# A nanobody against ribosomal protein uL22, one change at a time

Our target is the large ribosomal subunit protein uL22 from Chloroflexota.

Here is its sequence: MPAVAKIKNTGVSVRKVKPLIDLIRGKTVTEAVGILSFMPSPTAFQLLKLLKSANANAENEILSGSNESLIITSIFANEGPRTKRFRPRARGRVSRISRRNSHVTVVLDDKEN

And here is our starting nanobody, numbered sequentially along the chain: QVQLVESGGGVVQPGRSLRLSCAASGFTGRVIAMGWYRQAPGKQRELVASIDEFVNIINYADSVKGRFTISRDNSKNTMYLQMNSLKPEDTAVYYCARRDLVDEDNDEFETYWGQGTQVTVSS

A model of the two together, with the target as the first chain:
Amino acid sequence: MPAVAKIKNTGVSVRKVKPLIDLIRGKTVTEAVGILSFMPSPTAFQLLKLLKSANANAENEILSGSNESLIITSIFANEGPRTKRFRPRARGRVSRISRRNSHVTVVLDDKEN
Amino acid sequence: QVQLVESGGGVVQPGRSLRLSCAASGFTGRVIAMGWYRQAPGKQRELVASIDEFVNIINYADSVKGRFTISRDNSKNTMYLQMNSLKPEDTAVYYCARRDLVDEDNDEFETYWGQGTQVTVSS
């Protein structure tokens, strides 16, 4: 049975997260973590959080035939609600910022034995 | 001041072993990941092995699986790379890398690199 996890409100747009998603799609969780761990991108850390959750959901490693790893069989991002934020500028002023958001869903499954 | 110091490189014949060390000092941030990269002349720097402390996963490049082992000695704040069955294509400068979470309030990370140690595998 595949393991599924979702991270909501990543704080980054779908456009910004999609290249990283494409980079790790089809890889084992182990390979994906190795790719993401040293990226200088906060988006990469969001994907690490996602993989941690998915791996925990696959705690029933009975699906895995070895200590190798689950494969990312599906991963995709959807646009989430925009977050309104205010940033202080000069004394007595704030600027309004609309921040794009995304939700990312990952599906892990056993690699073929 | 933060410092990563690699040691253990050298010149060896194919089939032999080397053990690299990376001693860390002066770090105050929360370690997220540690690892070894290598760069051969005219090639891009590539990941060799890593330990991710956040998800607790160790990863190896396909080219070194079964031959290299990454480990950490917490009491010495030192990371190791045991390199067995060395091949000429393993010839490179090996860099220790460490990524820390340095500002938890803003999710700010820093990546630190050592100066590199030369490993040469030749007859």

Every structure and binding effect here is a computed estimate that experiments would have to confirm.

## 1. R99F

We begin in the binder's CDR3, trading arginine for phenylalanine. Under R99F, predicted binding to the target is impaired. Neither the starting design nor this mutant can be placed reliably on the target, so we have no contacts to explain the difference. The starting design remains our best so far, which I'll call the incumbent.

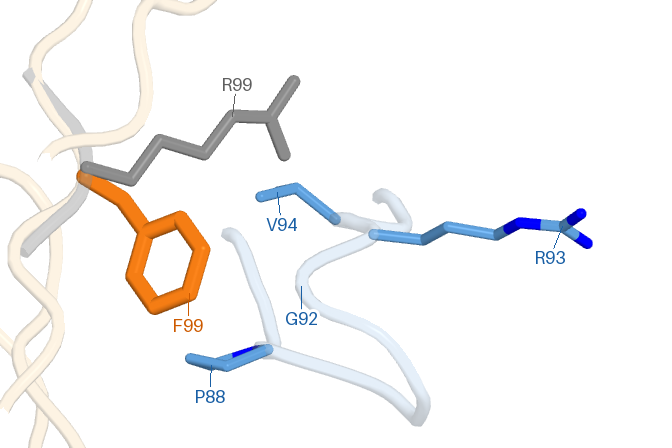
R99F near target P88, G92, R93 and V94, with the old binder laid onto the new pose, the old side chain gray, the new one orange and target residues blue. Each close-up shows one of several predicted models, with close polar atoms joined by dashes; only those that persist from model to model count as bonds in the text.

## 2. N59I

Bearing N59I in CDR2, the binder is predicted to bind with about the same strength. We do now get a defined pose, with the hydrophobic isoleucine against T30 and G34 on a target helix. Those contacts bring no clear advantage, though, so we keep the asparagine.

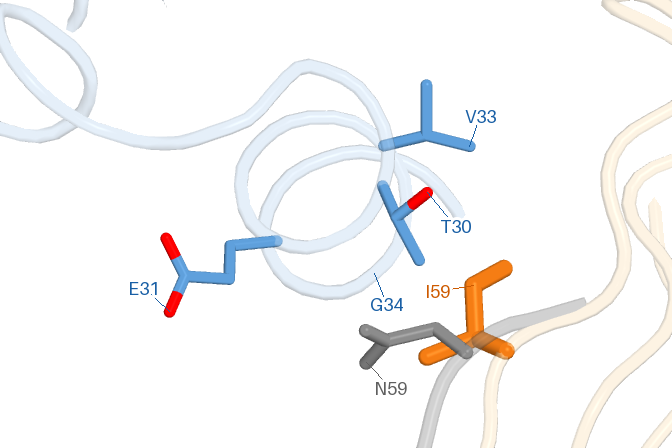
N59I beside target T30, E31, V33 and G34.

## 3. D52N

Adding D52N, also in CDR2, should make binding far tighter. Where the incumbent has no settled pose, this mutant docks with N52 resting on target V33 and hydrogen-bonding to target S37.

Notice how small the change is. Asparagine is about the size of aspartate, but it is neutral and can donate a hydrogen bond. Plausibly, it spares the binder the cost of burying a charge beside a valine. This mutant becomes the incumbent.

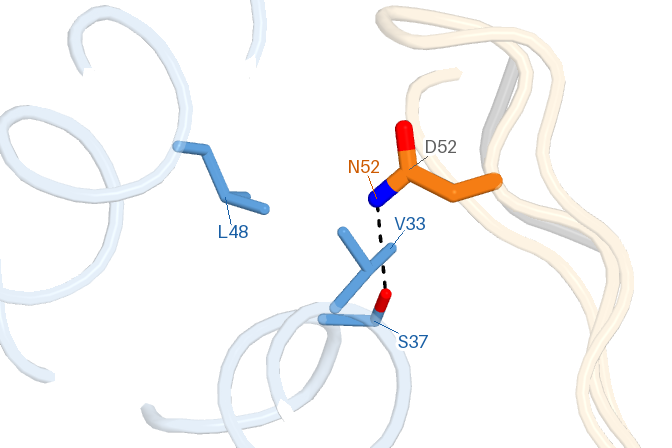
D52N with target V33, S37 and L48.

## 4. V55A

Further along CDR2, the V55A mutant looks, by prediction, like a far worse binder than the incumbent. Valine lies against target V33 and K52, and with alanine the binder has no dependable pose. The lost methyl groups seem to supply packing that this loop needs, so valine stays.

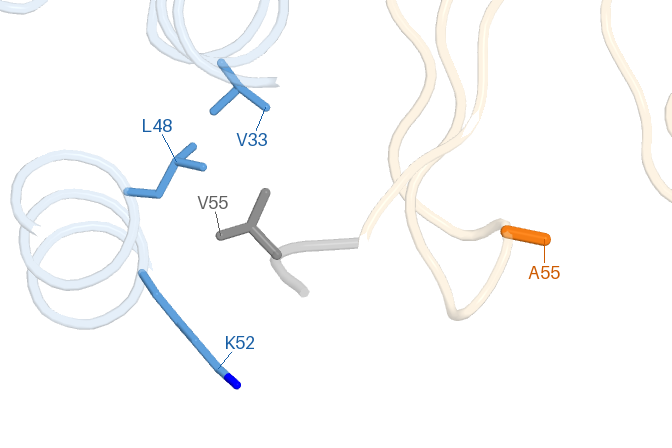
V55A laid onto the earlier design's pose, near target V33, L48 and K52.

## 5. R98A

Back in CDR3, predicted binding under R98A is essentially preserved. Arginine only grazes target F38, and so does alanine, which suggests that the long, charged side chain does little for the interface. Binder D107 picks up a contact with target F45, without apparent benefit. The incumbent stands.

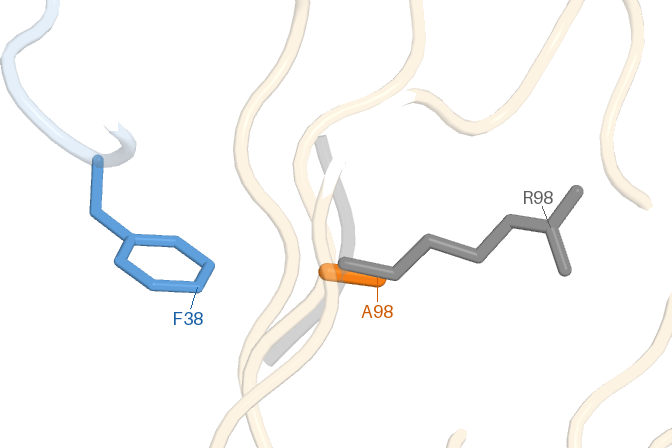
R98A next to target F38.

## 6. I57V

With I57V in CDR2, the binder is expected to hold the target about as strongly as before. Isoleucine reaches target T30, V33 and N67, while the shorter valine keeps only V33. Elsewhere, binder D107 again meets target F45. The extra reach appears dispensable, but with nothing gained we keep I57.

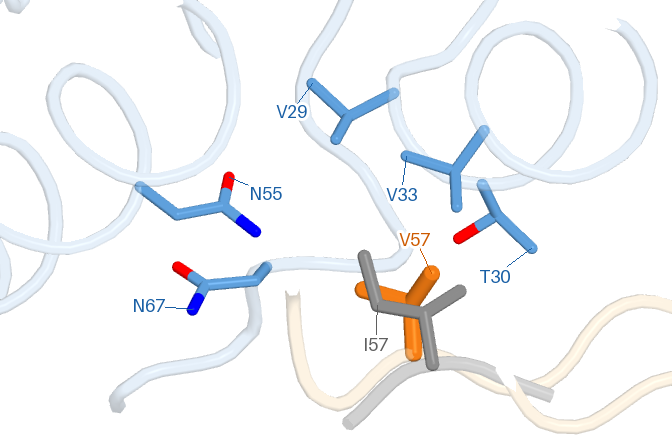
I57V among target V29, T30, V33, N55 and N67.

## 7. N52G

Putting N52G into CDR2 should make binding far weaker. Glycine has no side chain to lean on target V33 or bond to S37, and the pose becomes uncertain. So removing the original aspartate's charge is probably only part of the story: the amide itself seems to matter, although glycine may also loosen the loop. We retain N52.

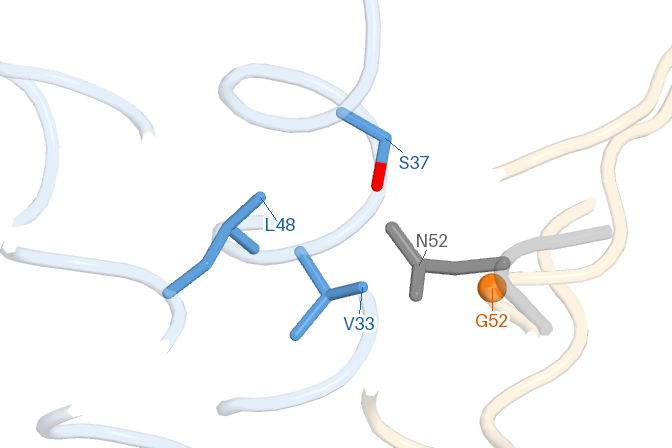
N52G with target V33, S37 and L48.

## 8. I57G

The I57G mutant is modelled as a worse binder than the incumbent. Isoleucine's contacts with target T30, V33 and N67 disappear, and glycine makes no lasting contact of its own. Compare that with valine, which keeps V33 and is tolerated. This CDR2 position apparently needs some hydrophobic bulk, and isoleucine stays.

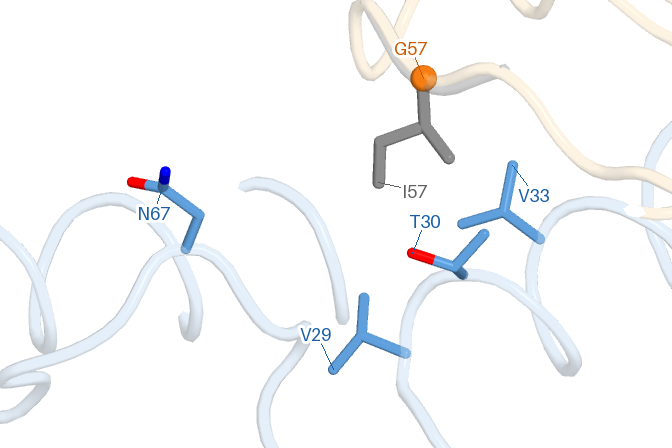
I57G near target V29, T30, V33 and N67.

## 9. G35E

Now to CDR1, where predicted binding under G35E is severely impaired. Glycine sits just within reach of target F38, and with glutamate there is no convincing pose. A likely reading is that a long, charged side chain fits poorly so near that ring, though it could also disturb the nanobody's own packing. We keep glycine.

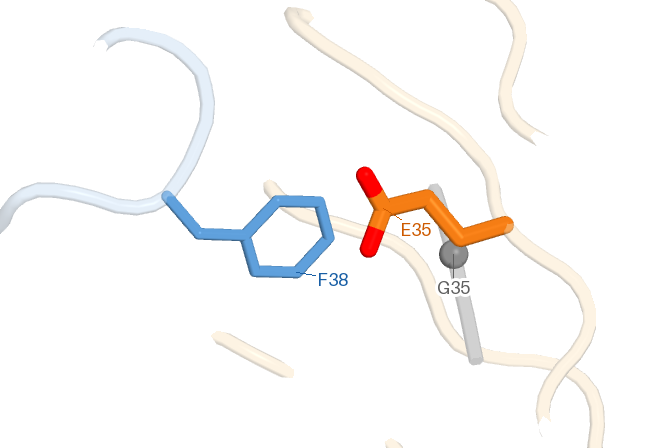
G35E next to target F38.

## 10. R99L

Carrying R99L in CDR3, the binder is predicted to bind more strongly. Arginine lies against target F38 and hydrogen-bonds to the backbone of M39. Leucine gives up that bond and nestles against target S37, F38, M39 and P40. More of CDR3 joins in, with binder D107 meeting target P42 and binder F109 meeting target P40 and S41.

A branched aliphatic side chain seems to suit this largely nonpolar target loop. Remember that phenylalanine fares worse than arginine here, so shape may matter too, although that comparison is in a binder without N52. Our incumbent is now D52N+R99L.

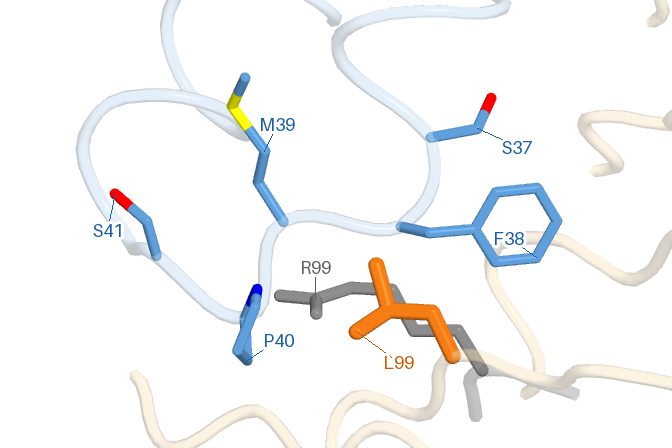
R99L along target S37, F38, M39, P40 and S41.

## 11. G35E

Adding G35E to this new incumbent should make binding far weaker. Once again, glycine's glancing contact with target F38 gives way to a binder that cannot be placed with any certainty. The added CDR3 packing evidently does not make up for glutamate in CDR1, and G35 stays.

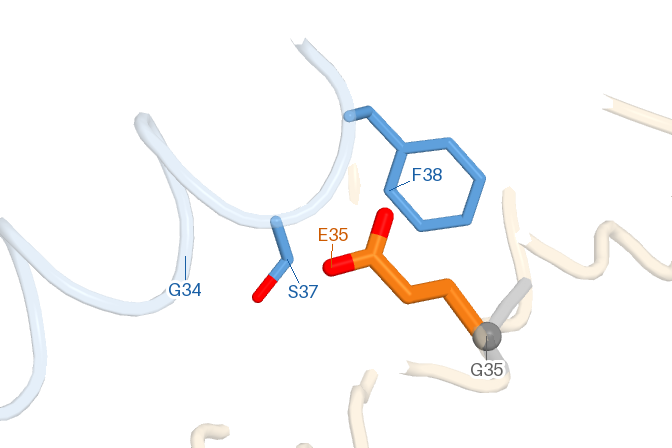
G35E near target G34, S37 and F38.

## 12. I32F

Also in CDR1, the I32F mutant looks like a far worse binder in the predictions. Isoleucine touches target F45, while phenylalanine touches both F45 and L48, and binder D107 reaches F45 as well.

But consider what CDR3 gives up. Binder L99 leaves target P40, binder F109 leaves target S41, and binder T111 loses its hydrogen bond to the backbone of target F38. The larger ring may be nudging the binder away from that target loop. We keep I32.

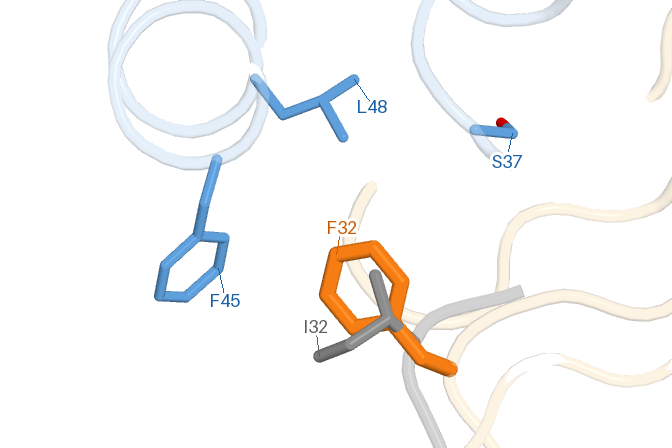
I32F with target S37, F45 and L48.

## 13. E110M

Under E110M in CDR3, computed binding is roughly preserved. Glutamate only brushes target P40, and methionine finds no consistent partner. A more hydrophobic side chain presumably offers little when it has nothing to lie against. The incumbent is unchanged.

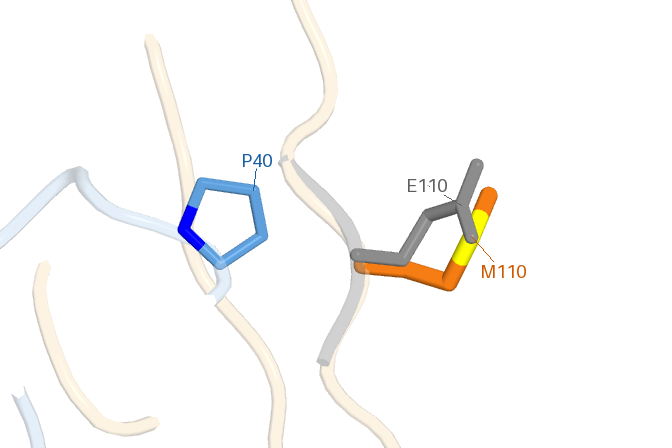
E110M near target P40.

## 14. T111L

One residue along, with T111L, the binder is expected to bind more strongly. Threonine hydrogen-bonds to the backbone of target F38, whereas leucine presses against both F38 and P40. Binder L99 loses its own contact with F38 in the process.

As at position 99, we trade a hydrogen bond for nonpolar packing on the same target loop, and covering those rings seems to be worth more. The incumbent becomes D52N+R99L+T111L.

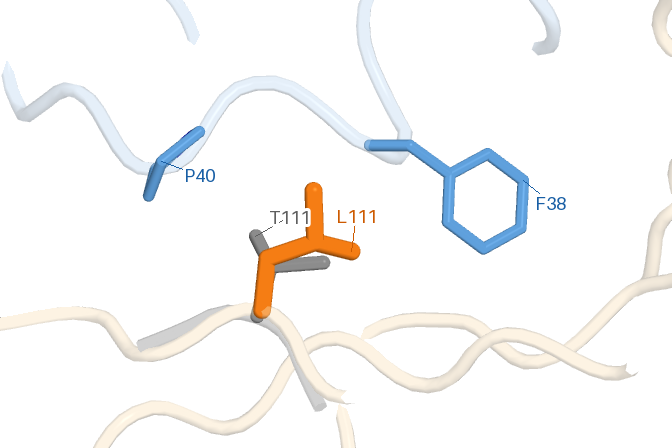
T111L beside target F38 and P40.

## 15. V55L

Introducing V55L into CDR2 should make little difference to binding. Leucine keeps valine's contacts with target V33 and K52 and adds L48 and L51. Taken with the alanine result, this suggests that valine already provides the packing needed here. We stay with V55.

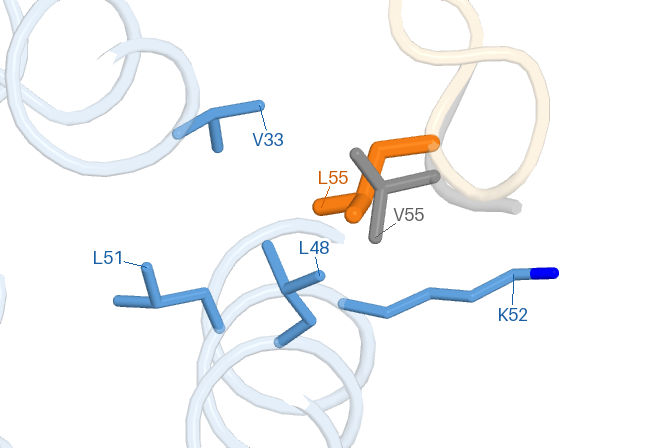
V55L among target V33, L48, L51 and K52.

## 16. A33F

In CDR1, the A33F mutant is modelled as a far worse binder than the incumbent. Alanine fits against target S37 and F38. Phenylalanine instead contacts F38, M39 and P40, and the whole binder shifts.

Binder N52 leaves target V33 to lie against S37 and bond to its backbone, and binder I57 also moves onto S37. In the framework, Y37 loses target F38 and L47 loses target G34. The ring is probably too large for alanine's place, so we keep A33.

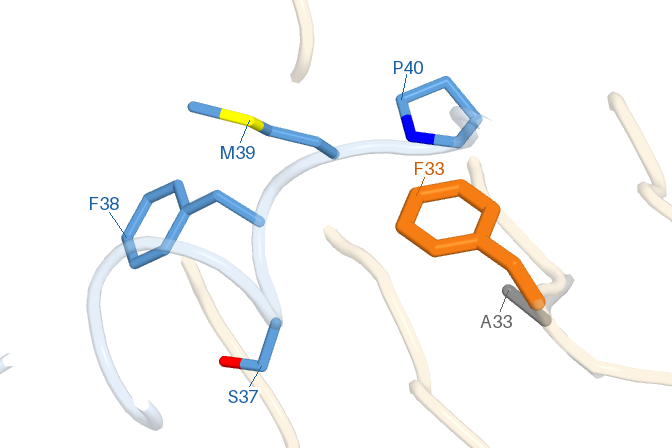
A33F with the old binder laid onto the new pose, near target S37, F38, M39 and P40.

## What this target wants from a binder

The best design in the series is D52N+R99L+T111L. It is predicted to bind far better than the start, and its interface is modelled with confidence.

Here is its sequence: QVQLVESGGGVVQPGRSLRLSCAASGFTGRVIAMGWYRQAPGKQRELVASINEFVNIINYADSVKGRFTISRDNSKNTMYLQMNSLKPEDTAVYYCARLDLVDEDNDEFELYWGQGTQVTVSS

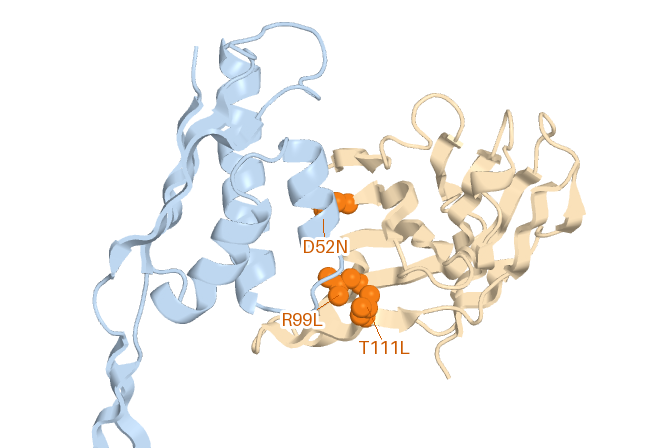
The whole complex, with the target pale blue, the binder pale orange and the side chains of D52N+R99L+T111L as orange spheres.

So what do the predictions favor? Against the target's helices, they favor a neutral amide at binder position 52, touching target V33 and hydrogen-bonding to S37. Nearby they favor aliphatic side chains: valine or leucine at 55, and isoleucine or valine at 57. Binder F54 also covers target F45, L48, K49 and K52, though no mutant tests it.

Against the target loop from F38 to S41, they favor leucines at binder positions 99 and 111, with binder F109 lying alongside. Target F38 is surrounded by binder A33, Y37, L47, S50, A97 and L111, so the framework shares in this interface. The changes tried at binder positions 59, 98 and 110 matter little.

Finally, the predictions argue against an acidic side chain at binder position 35 or 52, against phenylalanine at 32, 33 or 99, and against trimming 52 or 57 to glycine or 55 to alanine. They favor keeping A33 and G35 small, with room for target F38 and snug nonpolar packing around it.